# Fitting a minibinder to a phage repressor domain

The surface our binder covers is a patch of largely nonpolar helices, edged by loops and a few charged side chains. It belongs to a bacteriophage CI repressor N-terminal domain-containing protein from Desulfovibrionaceae.

Target sequence: MCQFNFPEAYARIQEATGCRTQTELAAYLGIRQSSISDAKRRGSIPADWLLILLRRKGFNPDWLISGQGARFLIPCGCAANASADSSQHA

Starting binder: EEEEEEFEEEDEEEEEDYTIEEIKALFRVFEIQMKYFYRNGKLSPEVYEEFKSLARRFKRRLKRSKNSKKLLKLLKRLYRRFEYYLSKN

This is the structural model for those sequences.
């Protein structure tokens, strides 16, 4: 089952970066606003966005795209989830 | 003789120095998006087969190569080709 949904992925990226507008997001990513418009029209997330977010914040590309999995790609299983193995998750 | 490994990693970090695991994550995302567009009728079967073939070739290289910089360049090219196709259609 494909979990990709562009509007949700885009909203997650906005939330992760704290950017409320296309102009703010473009500035955060260091790209032209037209590149964001192109992505919205195309309905796909460019590799460059994922790489920038991964390099700057460590966000997991899978999480950004689908909302599932670990928020950060380099999980420290000992730090971020100390109680994960003792509880059921939703 | 091994002391240069960290220097090489530092010298190349800023441009294209992602780990194999990070590159694998980007590849999984490419496959997720490719399959999504096919399932939603945005890719013809012919074009979908073309991208699947390219993805298989990349996956074989990913298994054989430890050159993460080259792998990332190839993956970015695959992404750009896909995005270019979608933008024209």
């Amino acid at each position: 089952m494909c979990q990709f949904n562009f509007p949700e992925a885009y909203a997650r990226i906005q939330e992760a970066t704290g950017c409320r507008t296309q102009t703010e997001l473009a500035a955060y990513l260091g790209i032209r606003q037209s590149s964001i418009s192109d992505a919205k029209r195309r309905g796909s997330i460019p590799a460059d966005w994922l790489l920038i977010l991964l390099r700057r914040k460590g966000f997991n590309p899978d999480w950004l795209i689908s909302g599932q999995g670990a928020r950060f790609l380099i999980p420290c299983g000992c730090a971020a989830n100390a109680s994960a193995d003792s509880s059921q998750h939703a | 003789e091994e002391e240069e490994e960290e220097f090489e990693e530092e010298d190349e970090e800023e441009e294209e120095d992602y780990t194999i695991e990070e590159i694998k994550a980007l590849f999984r995302v490419f496959e997720i998006q490719m399959k999504y567009f096919y399932r939603n009728g945005k890719l013809s079967p012919e074009v979908y087969e073309e991208f699947k073939s390219l993805a298989r070739r990349f996956k074989r290289r990913l298994k054989r190569s430890k050159n993460s910089k080259k792998l990332l360049k190839l993956l970015k090219r695959l992404y750009r080709r896909f995005e270019y196709y979608l933008s024209k259609n």

Every structure and outcome here is computed, with nothing measured experimentally.

The 89-residue binder meets the target mainly through its first helix (including positions 21–37), its third (including 72–87) and a loop preceding the first. Changes are always to the binder, and the partners they touch are the target's. Each candidate is built from, and compared with, the reference, the best design so far.

## Glutamate 21 to arginine, lysine 24 to arginine, leucine 26 to valine, isoleucine 32 to methionine

Glu21 and Lys24 have no steady partners; Leu26 touches target Leu51 and Pro61, and Ile32 touches Cys2. Are these changes bad news for binding? No, predicted binding rises, and this candidate becomes the reference.

Arg21 reaches Leu73, Val26 sits against Ala47, Leu50 and Leu51, and Met32 spans Cys2, Phe4 and Ile65; Arg24 stays free. Binder Lys76 gains a salt bridge to Asp48. Broader nonpolar packing may help, though no single change can claim credit.

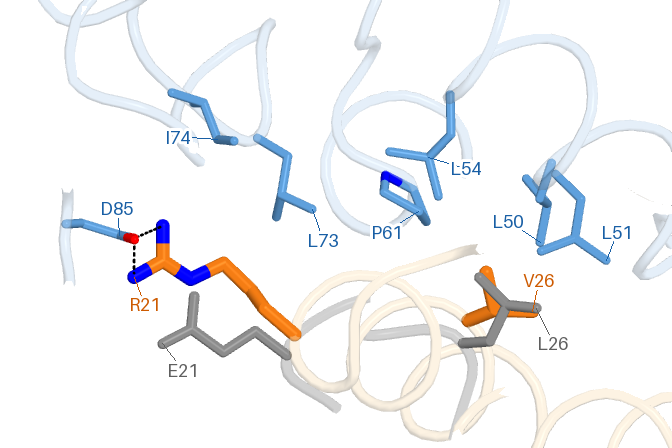
Leucine 26 to valine and glutamate 21 to arginine near Leu51 and Leu73, with old side chains gray, new ones orange and target residues blue. Only one of the repeated predictions is pictured each time, with dashes for its possible hydrogen bonds; the description keeps to bonds found in a majority of the models.

## Alanine 25 to methionine, valine 29 to leucine, methionine 32 to leucine, glutamine 33 to glutamate

Ala25 touches target Pro61 and Leu73; Val29, Leu50, Pro61 and Ile65. Met32 and Gln33 share Phe4, and Gln33 hydrogen-bonds to Ile45's backbone. How does affinity respond? It is predicted to fall sharply.

Met25 and Leu29 keep their partners, but Leu32 only grazes Cys2. Glu33 retains the hydrogen bond while placing a charge beside Phe4. Either could be costly.

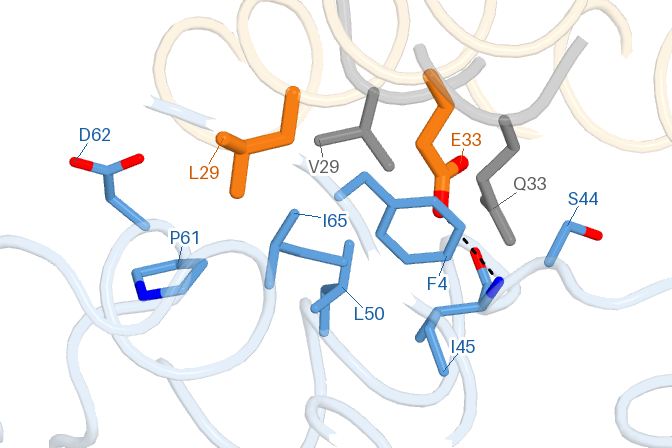
Valine 29 to leucine and glutamine 33 to glutamate, with Phe4, Ile45 and Pro61.

## Arginine 28 to histidine, valine 29 to arginine, lysine 76 to arginine, leucine 86 to phenylalanine

Arg28 and Lys76 pair with target Asp62 and Asp48, Val29 lies against Leu50, and Leu86 touches Arg42. Can you tell how binding shifts? Far downward, by prediction.

No reliable bound arrangement emerges. Burying arginine among nonpolar residues is one plausible cause.

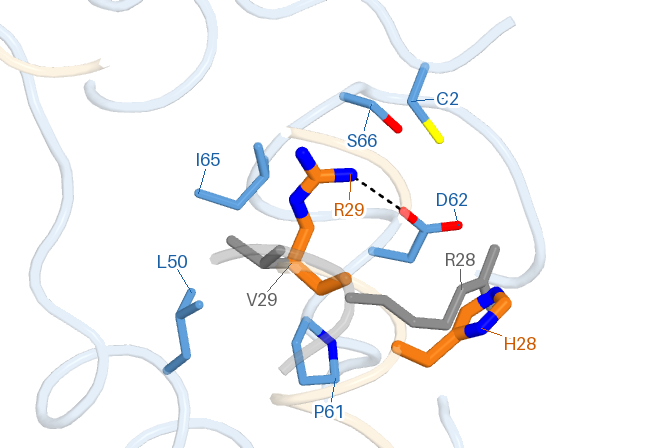
Valine 29 to arginine and arginine 28 to histidine, near Leu50, Pro61 and Asp62.

## Glutamate 22 to lysine, phenylalanine 37 to isoleucine, leucine 72 to phenylalanine, glutamate 83 to leucine

Glu22 touches target Leu54 and Leu73; Phe37, Gly43 and Ser44; Leu72, Leu51. Glu83 salt-bridges to Arg42. Is this bad news? Yes, predicted binding suffers badly.

The binder cannot be placed confidently, leaving no contacts to explain why.

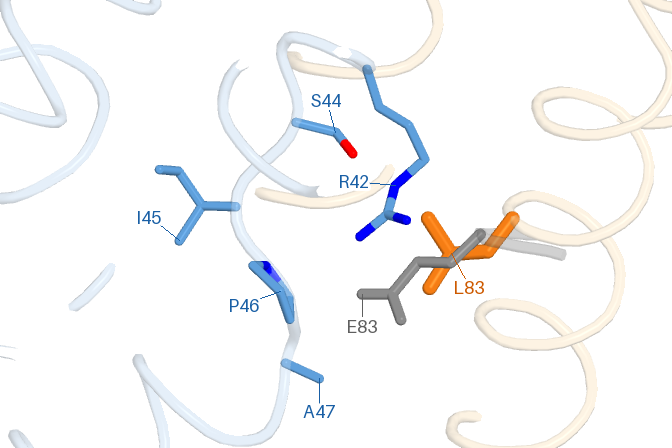
Glutamate 83 to leucine, beside Arg42 and Pro46.

## Glutamate 83 to histidine

Besides pairing with target Arg42, Glu83 leans on Pro46. What does histidine do to affinity? Predicted affinity stays about level, so the reference stands.

His83 keeps both neighbours and hydrogen-bonds to Ser44, apparently making up for the salt bridge.

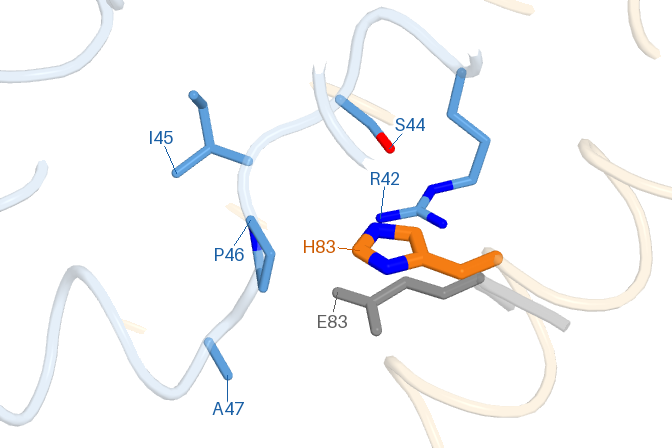
Glutamate 83 to histidine, with Arg42, Ser44 and Pro46.

## Tyrosine 18 to valine, alanine 25 to proline, leucine 72 to phenylalanine, leucine 86 to tyrosine

Tyr18 hydrogen-bonds to target Leu51's backbone and rests on Leu51 and Arg55. Ala25 touches Pro61 and Leu73; Leu72, Leu51; Leu86, Arg42. Which way does binding shift, if at all? Steeply downward in the model.

The new rings keep the old partners, but Val18 holds nothing steadily and Pro25 loses Leu73. Proline, lacking a backbone NH, may also distort the helix.

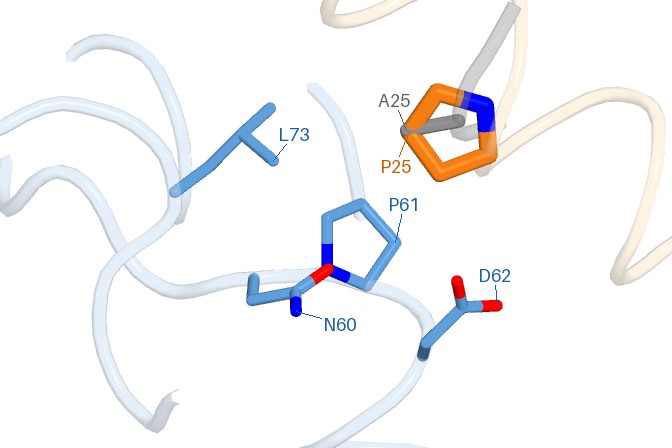
Alanine 25 to proline, near Pro61 and Leu73.

## Aspartate 17 to tyrosine, phenylalanine 37 to histidine, tyrosine 79 to leucine, glutamate 83 to tryptophan

Asp17 makes a backbone hydrogen bond with target Arg55, Phe37 covers Gly43 and Ser44, Tyr79 covers Pro46 and Ala47, and Glu83 pairs with Arg42. Should we worry? Yes, predicted binding drops heavily.

His37 bonds to Ser44 and Trp83 reaches Ala39, but Tyr17 disengages and Leu79 loses Pro46. Binder Val26 and Met32 also shed contacts, suggesting a looser central fit.

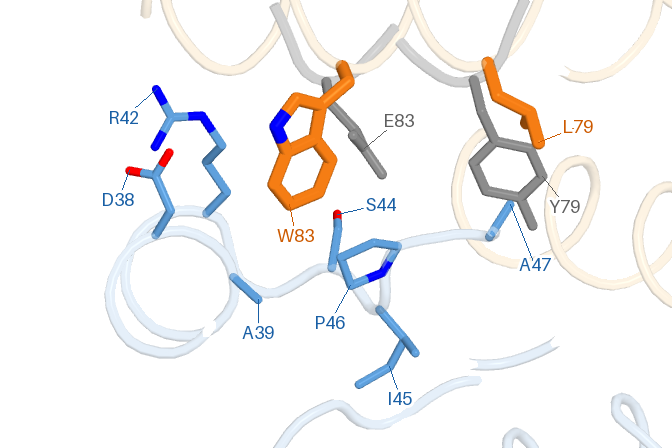
Glutamate 83 to tryptophan and tyrosine 79 to leucine, with Arg42, Pro46 and Ala47.

## Valine 29 to alanine, methionine 32 to isoleucine, phenylalanine 37 to histidine, leucine 74 to isoleucine

Val29 and Met32 flank target Ile65, Phe37 covers Gly43 and Ser44, and binder Leu74 has no steady partner. What happens to affinity? Little, by prediction, and we keep the reference.

Ala29 loses Leu50 and Ile32 loses Cys2, while His37 bonds to Gly43's backbone and binder Gln33 gains Ile65. Gains and losses may cancel.

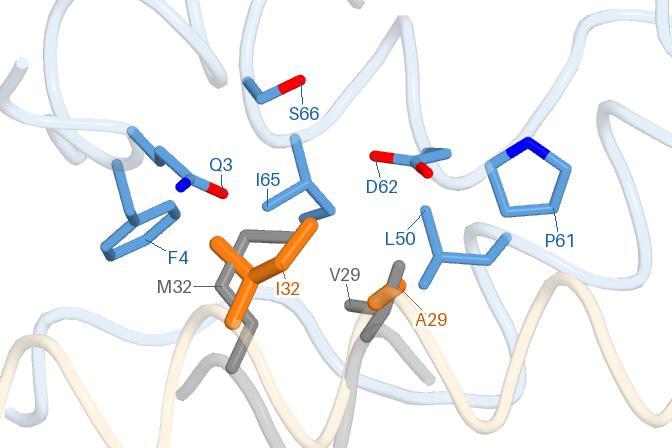
Methionine 32 to isoleucine and valine 29 to alanine, with Phe4, Leu50 and Ile65.

## Tyrosine 79 to glutamate

Tyr79, in the third helix, lies across target Pro46 and Ala47. How does binding shift? The prediction moves downward.

Glu79 keeps both and adds a hydrogen bond to Ala47's backbone, while binder Glu83 loses Pro46. A carboxylate probably covers this nonpolar spot less well than a ring.

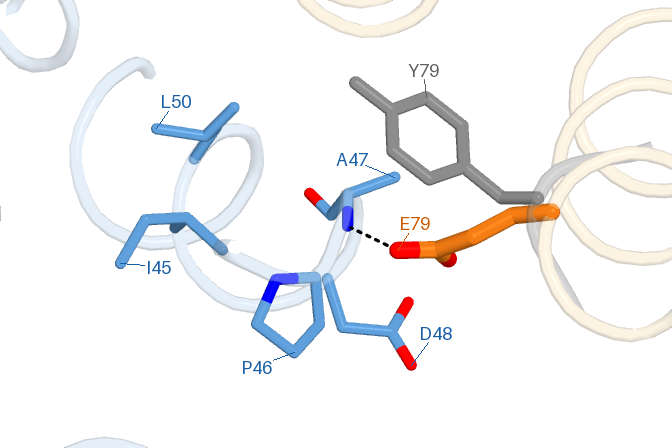
Tyrosine 79 to glutamate, near Pro46, Ala47 and Asp48.

## Leucine 86 to alanine

Leu86 rests on target Arg42 at the interface's edge. Is shortening it bad news? It is neutral news for predicted binding, and the reference stays.

Ala86 still touches Arg42, so leucine's extra carbons seem to contribute little.

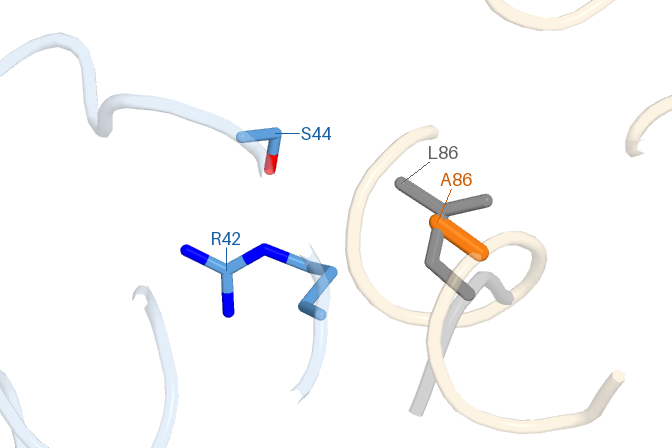
Leucine 86 to alanine, beside Arg42 and Ser44.

## Glutamate 22 to isoleucine, valine 26 to isoleucine, arginine 28 to methionine, leucine 86 to isoleucine

Glu22 touches target Leu54 and Leu73; Val26, Ala47, Leu50 and Leu51. Arg28 pairs with Asp62, and Leu86 touches Arg42. How does affinity fare? Far worse, in the calculation.

Ile26 trades Ala47 for Pro61, the Asp62 salt bridge disappears, and binder Tyr18 leaves Leu51 and Arg55 for Ile74. Added hydrophobicity apparently cannot repay these losses.

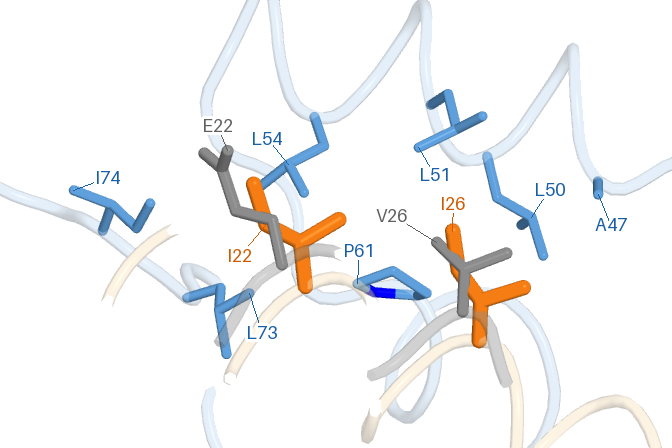
Valine 26 to isoleucine and glutamate 22 to isoleucine, with Leu51, Leu54 and Leu73.

## Valine 29 to methionine

Val29 sits centrally among target Leu50, Pro61 and Ile65. Where does methionine take binding? Upward, by prediction, and this candidate becomes the reference.

Met29 keeps those partners and adds Asp62, while binder Arg21 gains a hydrogen bond to Leu73's backbone. Methionine's flexible, unbranched chain probably fills the space better. Leucine reached the same partners, so contacts alone cannot explain the gain, though that candidate carried other changes.

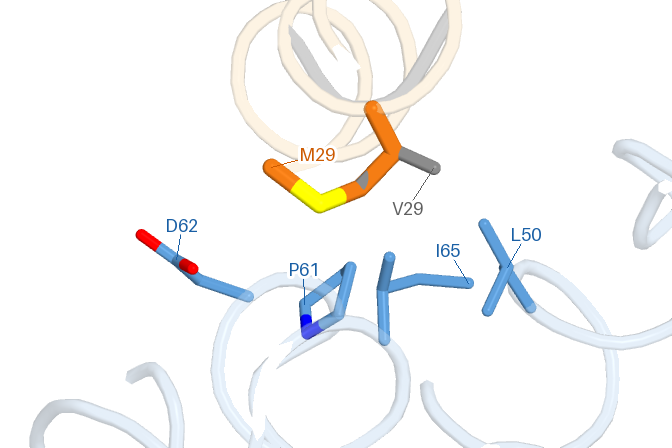
Valine 29 to methionine, among Leu50, Pro61, Asp62 and Ile65.

## Phenylalanine 37 to histidine

Phe37 covers the target loop at Gly43 and Ser44. Is histidine alone bad news? Yes, predicted binding suffers.

His37 bonds to Gly43's backbone but loses Ser44. Broad coverage seems worth more; companion changes may have masked that cost in the earlier neutral candidate.

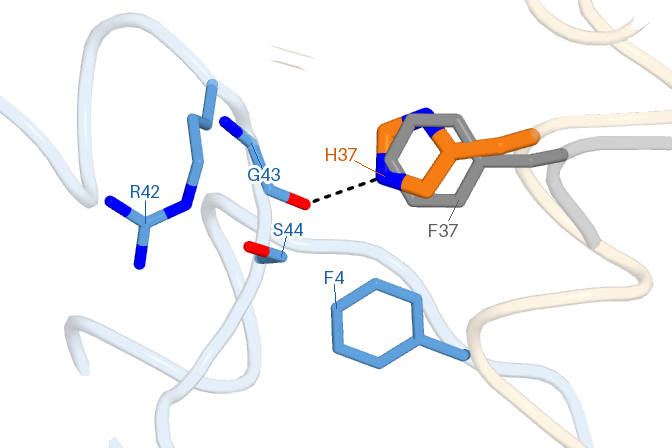
Phenylalanine 37 to histidine, beside Gly43 and Ser44.

## Alanine 25 to methionine

Ala25 faces target Pro61 and Leu73. How does this change alone affect affinity? It lowers predicted affinity.

Met25 finds no new partners, and binder Arg21 and Glu22 lose their holds on Leu73, although Glu22 gains a salt bridge to Arg55. The extra bulk probably crowds a close fit.

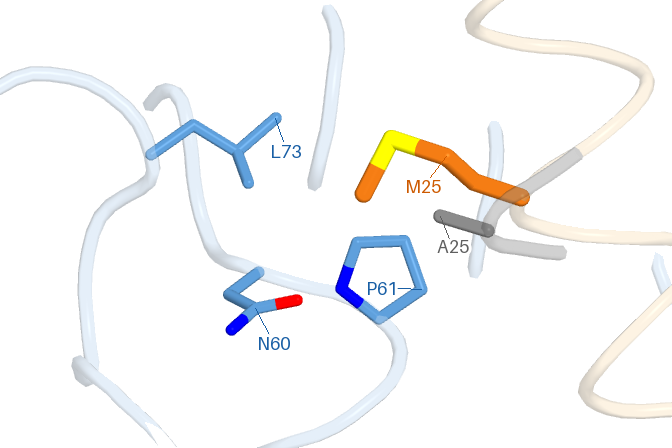
Alanine 25 to methionine, with Pro61 and Leu73.

## Methionine 29 to phenylalanine, glutamine 33 to phenylalanine, phenylalanine 37 to glutamine, leucine 86 to tryptophan

Met29 sits by target Leu50, Gln33 bonds to Ile45's backbone, Phe37 covers Gly43 and Ser44, and Leu86 touches Arg42. Can you call the shift? Predicted binding plunges.

The binder repositions: Phe29 keeps its partners, but Gln37 moves to Cys2, and Trp86 to Phe4 and Ile65. Phe33 cannot make glutamine's hydrogen bond, which may have helped align the helix.

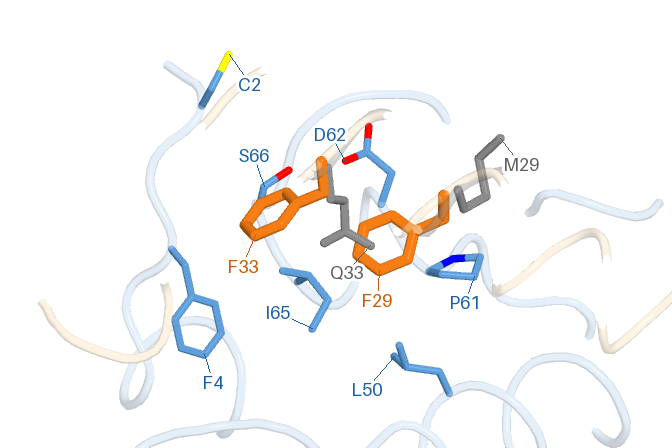
Methionine 29 to phenylalanine and glutamine 33 to phenylalanine near Phe4 and Ile65, with the old binder overlaid on the new pose.

## Tyrosine 79 to glutamate, with Met29 present

Tyr79 still covers target Pro46 and Ala47. Is glutamate bad news in this setting? Yes, the predicted loss is now large.

Glu79 again bonds to Ala47's backbone, but binder Tyr18 and Arg21 lose their hydrogen bonds to Leu51 and Leu73. The ring may help seat the whole binder.

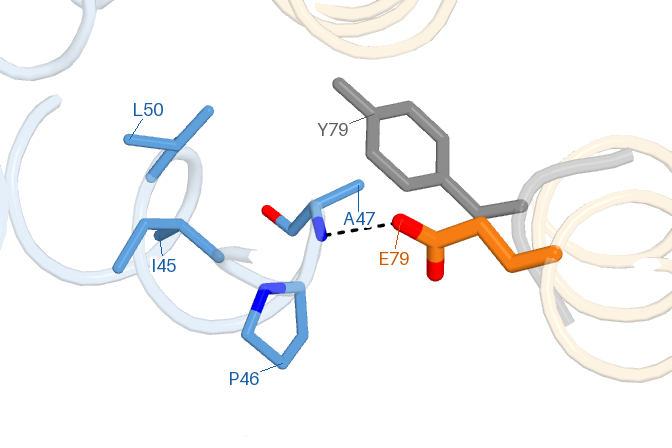
Tyrosine 79 to glutamate, with Pro46, Ala47 and Leu50.

## Glutamate 15 to leucine, alanine 25 to methionine, tyrosine 79 to glutamine, serine 87 to aspartate

Glu15 makes a backbone hydrogen bond with target Arg55, and Ser87 grazes Arg42. Ala25 faces Pro61 and Leu73; Tyr79, Pro46 and Ala47. What becomes of affinity? The model has it falling.

Asp87 gains a salt bridge to Arg42 and Gln79 bonds to Ala47's backbone, but Leu15 disengages. Binder Arg21 and Glu22 again lose Leu73, as with Met25 alone, suggesting the same crowding.

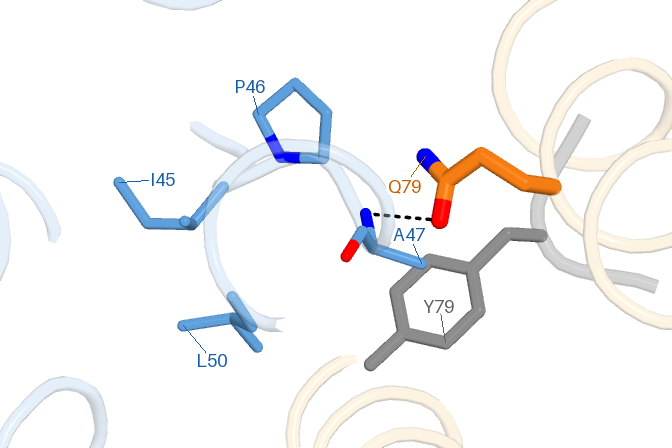
Tyrosine 79 to glutamine, near Pro46 and Ala47.

## Valine 26 to methionine, leucine 72 to glutamate, lysine 76 to arginine, glutamate 83 to tyrosine

Val26, Leu72 and Lys76 surround target Leu51, Lys76 also pairs with Asp48, and Glu83 touches Arg42 and Pro46. Which way does binding go? Far down, by prediction.

No trustworthy complex forms in the model. Bulk and charge beside Leu51 are suspects, but we cannot separate them.

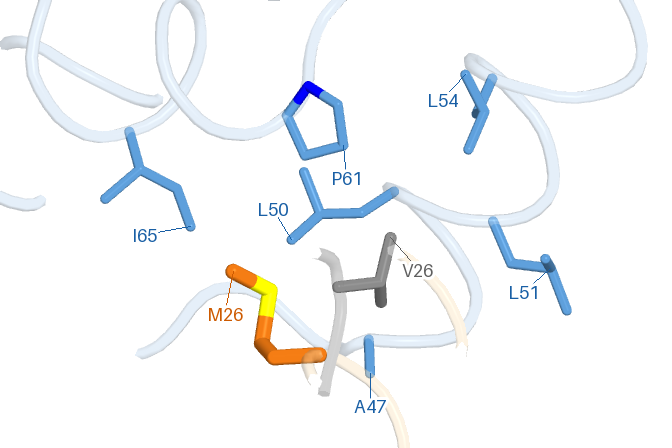
Valine 26 to methionine, near Ala47, Leu50 and Leu51.

## Glutamate 14 to alanine, tyrosine 18 to arginine, arginine 21 to phenylalanine, glutamate 83 to proline

Glu14 brushes target Arg55, Tyr18 and Arg21 bond to the backbones of Leu51 and Leu73, and Glu83 touches Arg42 and Pro46. Is this bad news? Yes, predicted binding weakens greatly.

Ala14 and Arg18 hold nothing steadily, Phe21 merely leans on Leu73, and Pro83 hardly reaches Arg42. Both ends of the interface appear to loosen.

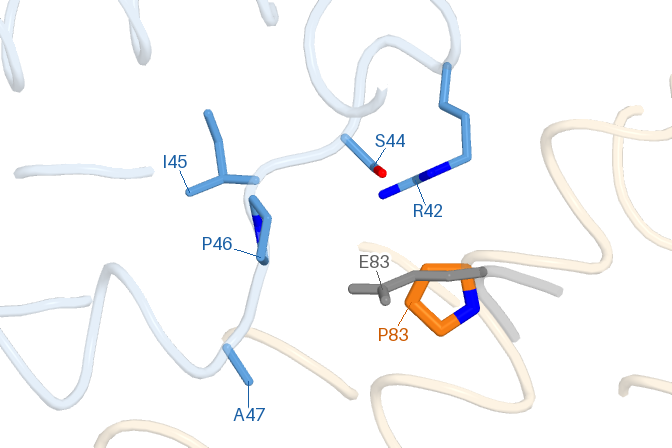
Glutamate 83 to proline, beside Arg42 and Pro46.

## What this target wants

The best design carries Arg21, Arg24, Val26, Met29 and Met32. Its interface is confidently modelled, and its predicted binding is far better than the starting binder's.

Final binder: EEEEEEFEEEDEEEEEDYTIREIRAVFRMFEMQMKYFYRNGKLSPEVYEEFKSLARRFKRRLKRSKNSKKLLKLLKRLYRRFEYYLSKN

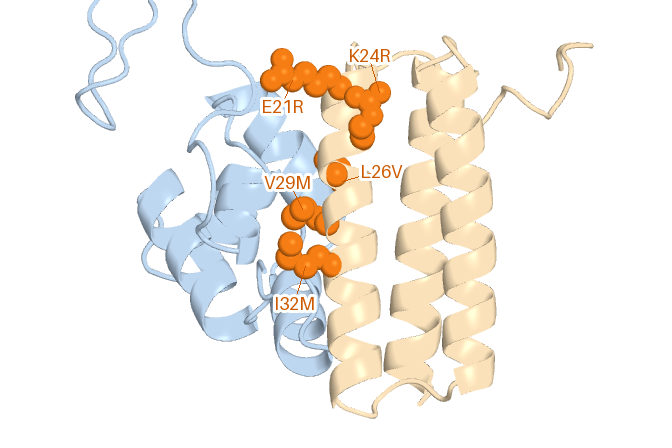
The final complex, target pale blue and binder pale orange, with changed side chains as orange spheres.

The predictions favor a nonpolar centre with carefully sized side chains: small Ala25 against target Pro61 and Leu73, Val26 against Leu50 and Leu51, flexible Met29 beside Ile65, and Met32 over Cys2 and Phe4. They favor aromatic rings at binder positions 37 and 79, covering Gly43–Ser44 and Pro46–Ala47. Single changes support the choices at 25, 29, 37 and 79; the rest come from grouped changes.

Around that centre, the favored design hydrogen-bonds to the target's backbone through Tyr18, Arg21 and Gln33, and pairs Lys76 and Arg80 with target Asp48. The edge is more forgiving, accepting histidine at binder position 83 or alanine at 86.

The predictions argue against bulk at 25, against trading Phe37 or Tyr79 for a more polar residue to win a hydrogen bond, and, less directly, against helical prolines, buried charges and the loss of Tyr18.